# Substitutions in a helical minibinder against HicA

A glutamate in a loop of the bacterial protein HicA marks the site examined here, where it meets an arginine from a 91-residue helical minibinder. All structures and changes in binding described below come from computation rather than experiment.

Target sequence: MSSAPEPVSLNNHHRDTLVKIFQHPTSHNIEWNDVVSLLTVTGSIDEHRDGKFEVHLETEVRYLDRPKHKDIDVQMVVDLRHMLTDAGYGPEVDRLIDKGAED

Starting binder: SKLERMREKFYEFMEEMIEEYKAGEFGPKFLKKLRRSLNRANSPELIVEVFERFSRMLILKLVRNSGMSKKEAVKLKKKLEDKVEEVMAAQ

Predicted complex (target, then binder):
């Protein structure tokens, strides 16, 4: 086992953004620029002429609109949770297991 | 090298889990992506992060697409976690 600390693949800012995306209750303090930074290192994000952003995370391709404000809205947080979970970046496995056992 | 041994141990274990849990229909593409991602990871910590990320993706796919039960998913999650501990302890 390693005896020294090693850098993580995501920097602390990216990890803070992930924490905010997955926190409950839903954060209202997630800036679009921080989302773009995170998506750039986890996958890719490209702006199209119509103002939509094409996001690739593993096998997923999604389109996001530029938010009206510097902070993203709740619907985008929900969309990001789904995309990041599907690419393995979230704490969702335990929650999915528990949800699947409900009822 | 040490990193190459780690990469191979994690790849082989994921291959075993895919066979054990009958994930054959998506397994070859998934394993190709795993190998590519492991080869780009240039530290033990990054290699573990890749393996853990792909482990979460495998569990999600099995639950959503193959009807894996909660009991089976918990068991698989534990096996994957134990493998990380084993590989890190051997290094």
């Amino acid at each position: 086992m390693s005896s020294a600390p090693e850098p993580v693949s995501l920097n602390n800012h990216h990890r803070d953004t992930l924490v905010k995306i997955f926190q409950h209750p839903t954060s209202h303090n997630i800036e679009w620029n921080d989302v773009v930074s995170l998506l750039t290192v986890t996958g890719s994000i490209d702006e199209h002429r119509d103002g939509k952003f094409e996001v690739h995370l593993e096998t997923e391709v999604r389109y996001l609109d530029r938010p009206k404000h510097k902070d993203i809205d709740v619907q985008m947080v929900v969309d990001l949770r789904h995309m990041l979970t599907d690419a393995g970046y979230g704490p969702e496995v335990d929650r999915l297991i528990d949800k699947g056992a409900e009822d | 090298s040490k990193l190459e041994r780690m990469r191979e141990k994690f790849y082989e274990f994921m291959e075993e889990m895919i066979e054990e849990y009958k994930a054959g229909e998506f397994g070859p593409k998934f394993l190709k992506k795993l190998r590519r991602s492991l080869n780009r990871a240039n530290s033990p910590e990054l290699i573990v992060e890749v393996f853990e990320r792909f482990s979460r993706m495998l569990i999600l796919k099995l639950v959503r697409n193959s009807g894996m039960s909660k009991k089976e998913a918990v068991k698989l999650k534990k096996k994957l976690e134990d493998k990380v501990e084993e590989v890190m302890a051997a290094q």

At the start, binder helix 3 supplies most of the interface. Its Arg53 forms a salt bridge with that glutamate, target Glu58, and hydrogen-bonds to target Tyr89 and the Ala87 backbone. Binder helix 2 flanks target Thr59, while helix 4 lies against the target helix carrying Asp94 and Ile97. Each trial makes its substitutions in the best design so far and is compared with it.

## Trial 1: Lys33 to Ala

Predicted binding strength for the Lys33 to Ala variant is much higher than for the starting design. The lysine, on binder helix 2, rests against target Thr59, whereas alanine only grazes Glu58 and Thr59. Binder Ser37 also gains a hydrogen bond to target Glu58, which suggests that removing the long side chain lets the helix settle better against this loop. Ala33 is carried forward.

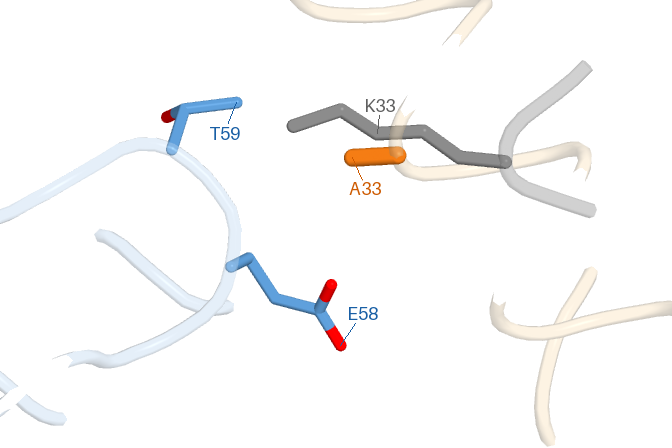
Lys33 to Ala beside target Glu58 and Thr59, with the old side chain in gray, the new one in orange and target residues in blue. Here and below, any dashes link polar atoms that lie close in one sampled model; the text counts only contacts that most of the models share.

## Trial 2: Ser37 to Met

With Ser37 changed to Met, binding is expected to decrease sharply. This helix 2 serine hydrogen-bonds to target Glu58, but methionine has no hydroxyl and hardly reaches the glutamate. New contacts from binder Leu60 to target Val93 and from binder Val74 to target Ala101 apparently cannot compensate. Ser37 stays.

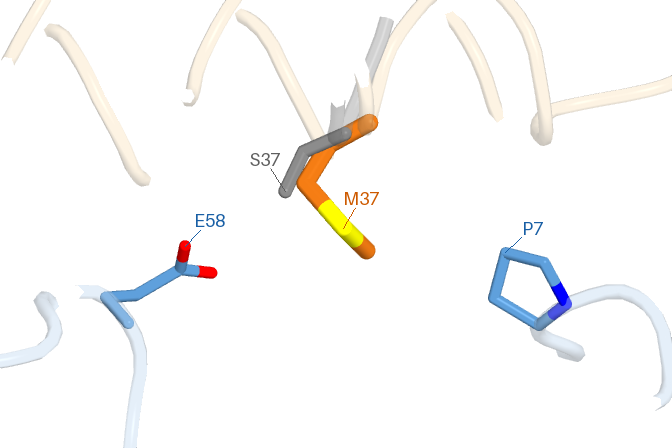
Ser37 to Met, with target Pro7 and Glu58.

## Trial 3: Lys29 to Glu and Phe30 to Leu

Following Lys29 to Glu and Phe30 to Leu, the modelled complex shows improved binding. On helix 2, Lys29 lies against target Thr59 and hydrogen-bonds to its backbone. Glu29 only brushes that threonine, as does either residue at position 30.

The gains appear on helix 3, where binder Ile59, Leu60 and Val63 pick up contacts with target Ile97, Val93 and Leu96, respectively. Releasing the loop may allow closer hydrophobic packing there, though neither substitution can be credited alone. Both are carried forward.

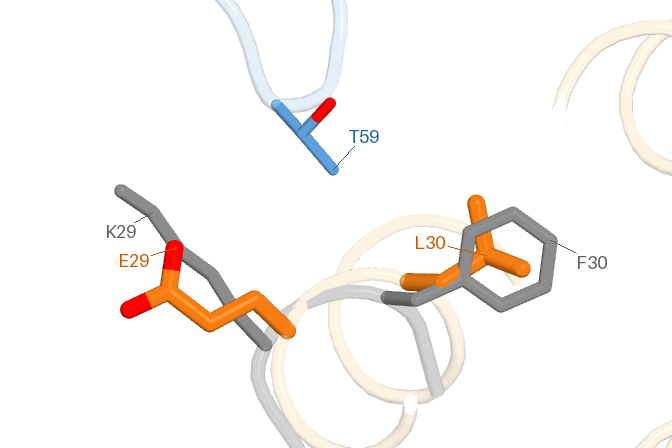
Lys29 to Glu and Phe30 to Leu, with target Thr59.

## Trial 4: Lys77 to Leu

If Lys77 to Leu is introduced, binding is predicted to weaken greatly. Both side chains reach from helix 4 to target Ile97, but binder Ile59 loses target Val93 and Ile97, and binder Arg40 loses target Pro7. A branched leucine may fit less easily than a flexible lysine, whose charge could also suit target Asp94, its salt-bridge partner in the starting design. Lys77 is retained.

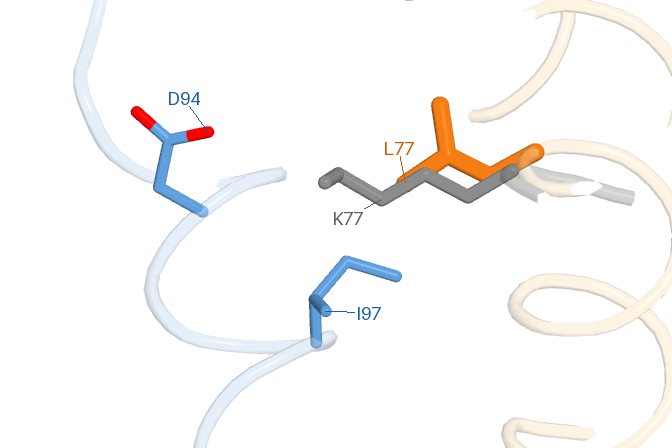
Lys77 to Leu, with target Asp94 and Ile97.

## Trial 5: Asn42 to Arg and Val50 to Trp

Computed binding strength for the variant with Asn42 to Arg and Val50 to Trp is far lower than for the best design so far. Asn42, in a binder loop, skims target Glu6 and Pro7, while Val50 on helix 3 skims target Val8. The variant cannot be placed reliably on the target. Crowding by the larger side chains is plausible, but either could be responsible, and neither is kept.

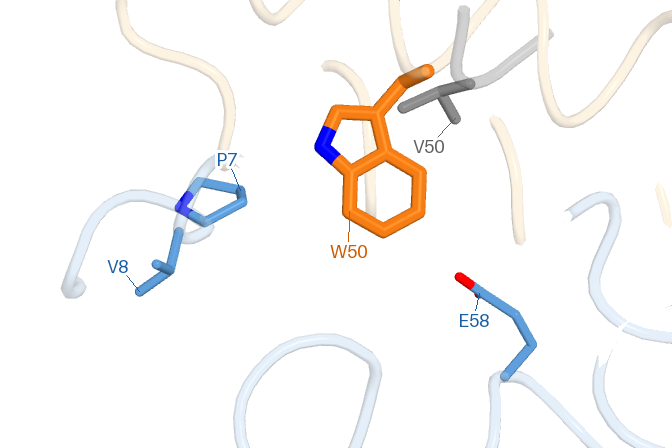
Val50 to Trp, with target Pro7, Val8 and Glu58.

## Trial 6: Leu46 to Ala

Once Leu46 is changed to Ala, binding is expected to stay about level. The helix 3 leucine leans on target Ser9, and alanine makes no lasting contact. This meeting of a hydrophobic side chain with a small polar residue therefore seems to contribute little. The best design so far keeps Leu46.

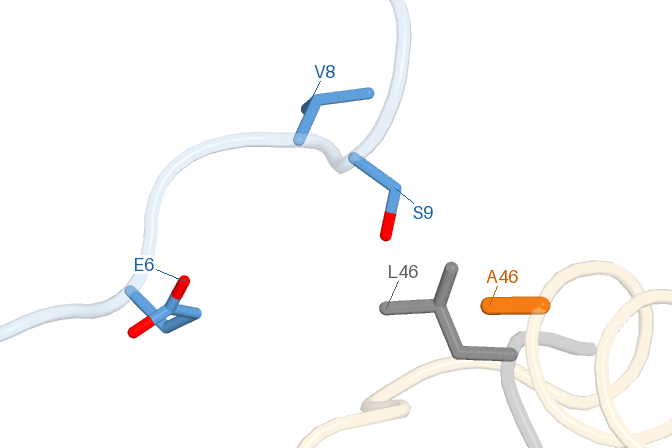
Leu46 to Ala, with target Glu6, Val8 and Ser9.

## Trial 7: Glu29 to Asp and Ala33 to Leu

After Glu29 to Asp and Ala33 to Leu, the complex shows severely impaired predicted binding. The shorter Asp29 gives up a faint contact with target Thr59, and Leu33, like alanine, only grazes target Glu58 and Thr59. Target Glu58 loses its hydrogen bond from binder Ser37 and its packing with binder Arg53, while binder Ile59 parts from target Ile97.

Bulk at position 33 may hold helix 2 away from the loop, consistent with trial 1, although Asp29 could contribute. Both substitutions are dropped.

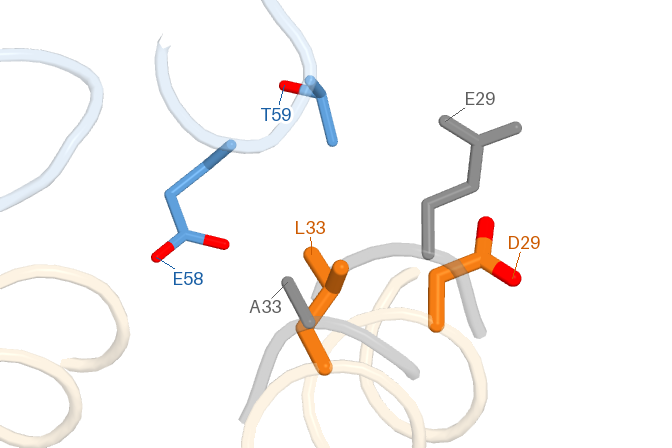
Ala33 to Leu and Glu29 to Asp, with target Glu58 and Thr59.

## Trial 8: Arg56 to Gln and Ile59 to Thr

If Arg56 to Gln and Ile59 to Thr are introduced into helix 3, binding is predicted to weaken substantially. Arg56 hydrogen-bonds to the target Gly88 backbone and lies along Gly88 and Val93. Glutamine instead bonds to the backbone of target Gly90 and Pro91 and touches Glu92. At binder position 59, threonine keeps target Val93 but loses Ile97.

Nearby contacts rearrange too: binder Val63 moves from target Leu96 to Ile97, binder Val74 and Lys77 lose Ile97, and binder Lys70 gains it along with a salt bridge to target Asp98. The pair seems to shift the binder into a poorer fit on the hydrophobic patch, and is not kept.

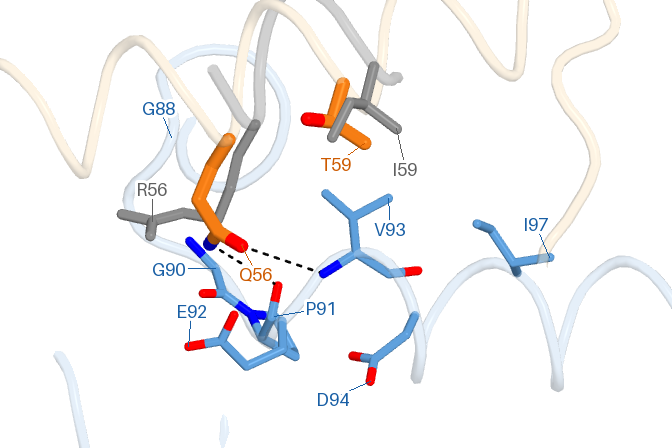
Arg56 to Gln and Ile59 to Thr, with target Gly88, Gly90, Pro91, Glu92, Val93 and Ile97.

## Trial 9: Met57 to Arg

Modelled binding strength for the Met57 to Arg variant is much lower than for the best design so far. Methionine on helix 3 nestles against target Glu58 and Ala87, and with arginine no dependable arrangement of the complex emerges. Despite the nearby acid, this spot probably needs a nonpolar side chain and has little room for a large charged group. Met57 stays.

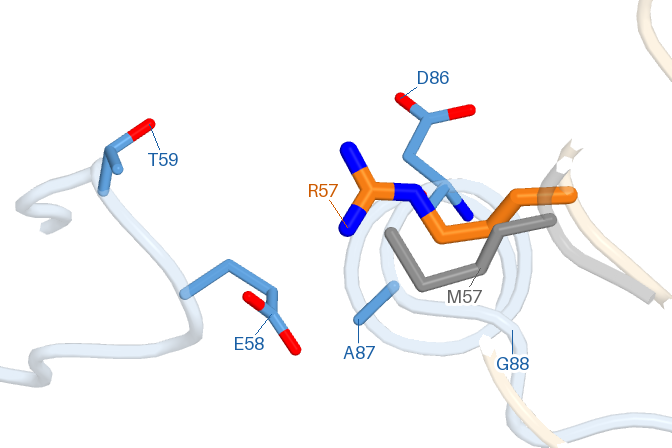
Met57 to Arg, with target Glu58, Thr59, Asp86, Ala87 and Gly88.

## Trial 10: Phe54 to Tyr

With Phe54 changed to Tyr, binding is expected to decrease. Either ring on helix 3 sits against target Glu58, and tyrosine adds a hydrogen bond to it. However, the glutamate loses its bond from binder Ser37 and its packing with binder Arg53. The added hydroxyl appears to compete with partners that already serve Glu58 well, so Phe54 remains.

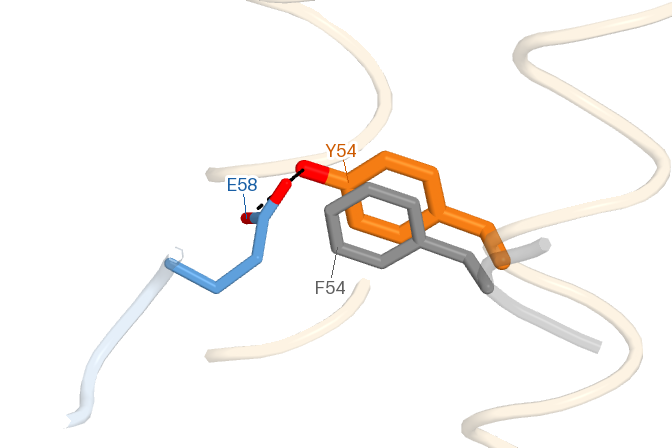
Phe54 to Tyr, with target Glu58.

## Trial 11: Asn42 to Lys and Arg64 to Glu

Following Asn42 to Lys and Arg64 to Glu, the modelled complex shows greatly impaired binding. Loop position 42 loses only light contact with target Glu6 and Pro7, but position 64 on helix 3 loses a salt bridge with target Asp86. Binder Arg40 and Val63 also come away from target Pro7 and Leu96, respectively. Placing a negative charge near Asp86 is the likelier cause, though it is not tested alone. Neither substitution is kept.

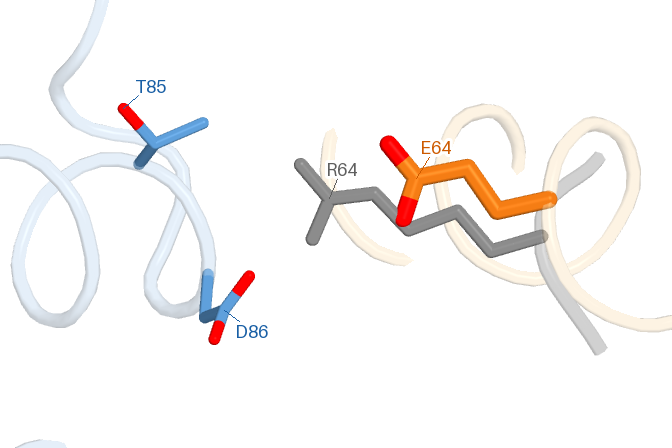
Arg64 to Glu, with target Thr85 and Asp86.

## Trial 12: Glu81 to Asp

If Glu81 to Asp is introduced, binding is predicted to improve. The substitution shortens a helix 4 side chain while preserving its charge. Neither residue makes steady contact with the target, so the contacts do not explain the gain. Asp81 is carried forward.

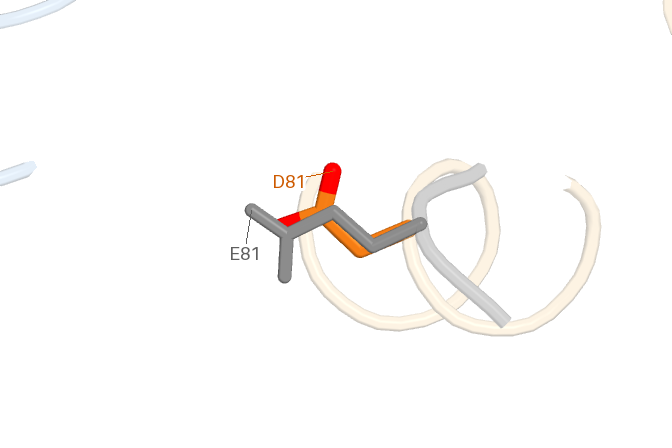
Glu81 to Asp, with no target residue near enough to draw.

## Trial 13: Lys2 to Met

Predicted binding strength for the Lys2 to Met variant is roughly level with the best design so far. This helix 1 position lies away from the target with either side chain. Binder Leu46 gains a contact with target Val8, to no evident benefit, and Lys2 stays.

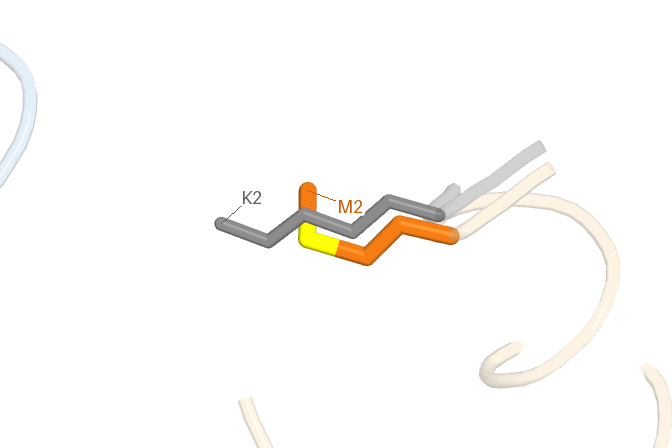
Lys2 to Met, with no target residue near enough to draw.

## Trial 14: Leu60 to Phe

Once Leu60 is changed to Phe, binding is expected to fall steeply. Both residues reach from helix 3 to target Thr85 and Val93. Binder Leu46 and Val50 gain contact with target Val8, and binder Arg56 with target Gly88, while binder Val74 loses target Gly100. The larger, rigid ring may tilt the binder, but these contacts do not clearly account for so large a drop. Leu60 is retained.

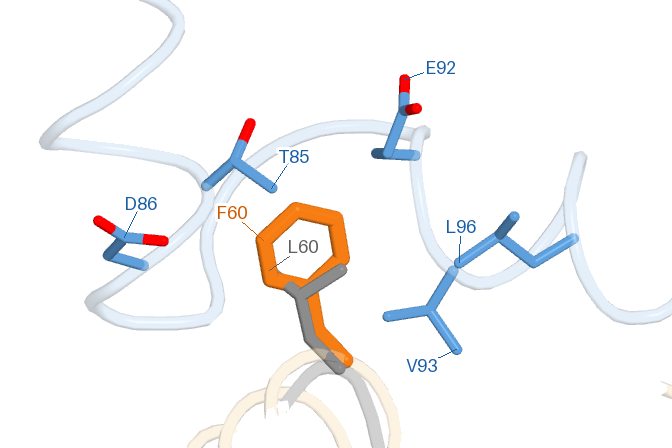
Leu60 to Phe, with target Thr85, Asp86, Glu92, Val93 and Leu96.

## Trial 15: Ala33 to Asn and Arg56 to Trp

After Ala33 to Asn and Arg56 to Trp, the complex shows much poorer computed binding. In the best design so far, Ala33 sits against target Glu58, and Arg56 bonds to the target Gly88 backbone while touching Val93. The variant has no trustworthy position on the target. Asparagine may crowd the loop, and tryptophan may fail to reproduce arginine's backbone bond, but their effects cannot be separated. Both are dropped.

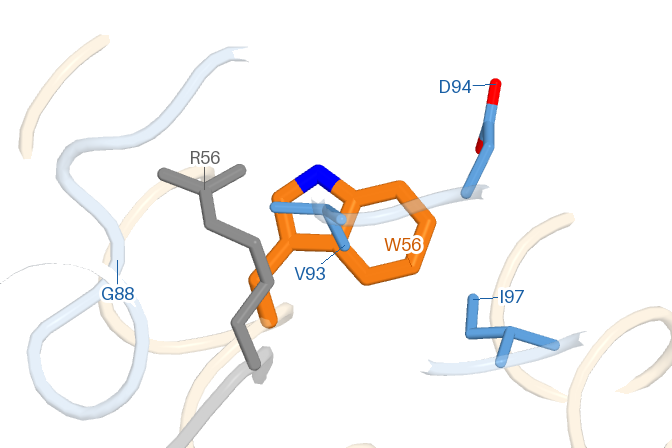
Arg56 to Trp, with target Gly88, Val93, Asp94 and Ile97.

## Trial 16: Leu46 to Ile and Lys77 to Tyr

If Leu46 to Ile and Lys77 to Tyr are introduced, binding is predicted to weaken greatly. Position 46 trades target Ser9 for Pro7 and Val8, and binder Glu49 gains a hydrogen bond to Ser9. Tyr77 keeps the contact with target Ile97, but binder Lys70 loses target Leu96. Because position 46 tolerates alanine whereas leucine at 77 fares badly, loss of the lysine is the stronger suspect, though unproven. Neither substitution is kept.

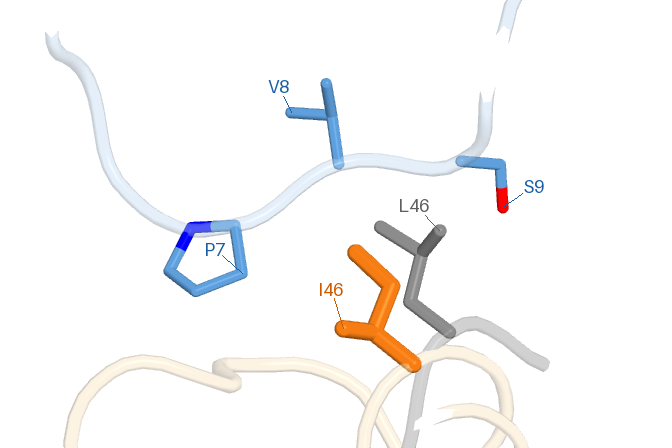
Leu46 to Ile, with target Pro7, Val8 and Ser9.

## Trial 17: Leu60 to Glu

Computed binding strength for the Leu60 to Glu variant is far below that of the best design so far. Leucine fits against target Thr85 and Val93, whereas the glutamate variant finds no reliable placement. A carboxylate is probably costly to bury on this partly hydrophobic surface, especially near target Asp86 and Glu92. Leu60 stays.

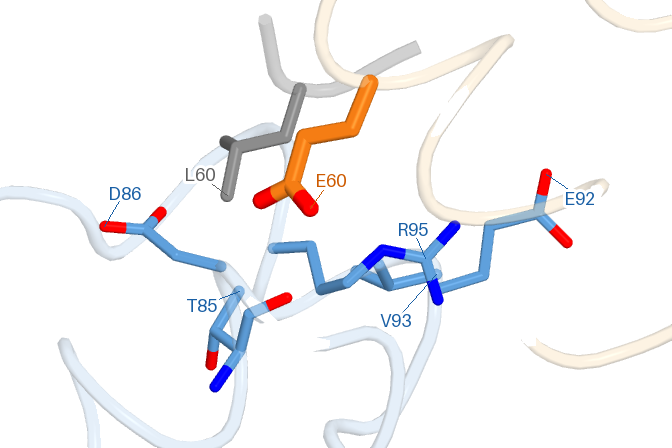
Leu60 to Glu, with target Thr85, Asp86, Glu92, Val93 and Arg95.

## Trial 18: Arg53 to Asn and Ala73 to Val

With Arg53 changed to Asn and Ala73 to Val, binding is expected to decrease sharply. Arg53 pairs with target Glu58, lies across Ala87, Gly88 and Tyr89, and hydrogen-bonds to Tyr89 and the Ala87 backbone. Ala73 on helix 4 merely brushes target Leu96 and Ile97. The variant's placement is too uncertain to show new contacts. A short, neutral asparagine is unlikely to sustain the arginine's network, although valine may add a cost of its own. Neither is kept.

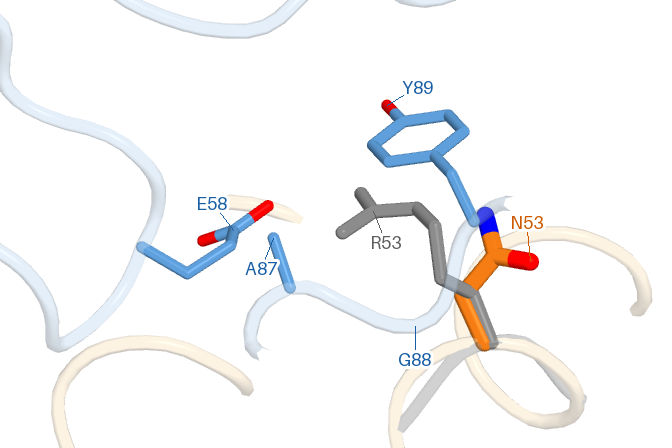
Arg53 to Asn, with the variant overlaid on the earlier design's pose beside target Glu58, Ala87, Gly88 and Tyr89.

## The best design overall

The best design comes from trial 12 and combines Lys29 to Glu, Phe30 to Leu, Lys33 to Ala and Glu81 to Asp. Its predicted binding is far better than that of the starting design, and its interface is modelled with confidence.

Final binder: SKLERMREKFYEFMEEMIEEYKAGEFGPELLKALRRSLNRANSPELIVEVFERFSRMLILKLVRNSGMSKKEAVKLKKKLDDKVEEVMAAQ

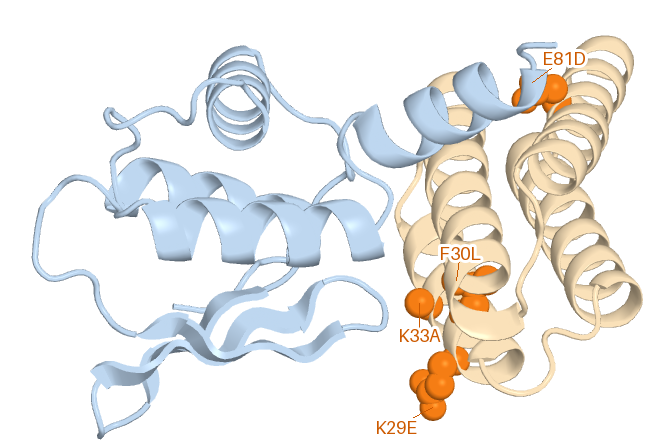
The whole final complex, with the target in pale blue, the binder in pale orange and side chains that differ from the start as orange spheres.

## What HicA wants from a binder

The predictions favor a binder that surrounds target Glu58 without crowding it: arginine at 53 for the salt bridge, serine at 37 for a hydrogen bond, and nonpolar Phe54 and Met57 alongside. On helix 2, they prefer a small alanine at 33, with Glu29 and Leu30 supported only as a pair.

Further along helix 3, they favor leucine at 60 over an aromatic or acidic residue, with binder Ile59 and Val63 covering target Val93 and Leu96. Arginines at 56 and 64 appear to suit the target's Gly88 backbone and its acidic Asp86 and Glu92, respectively, although both are tested only in paired substitutions. On helix 4, lysine is preferred at 77, beside target Ile97, and aspartate at 81 for reasons the contacts do not reveal. Binder positions 2 and 46 seem more forgiving.

The predictions argue against added bulk at binder positions 33, 37 and 60, charge at 57 or 60, a competing hydroxyl at 54, and replacing the basic residues at 53, 56, 64 and 77.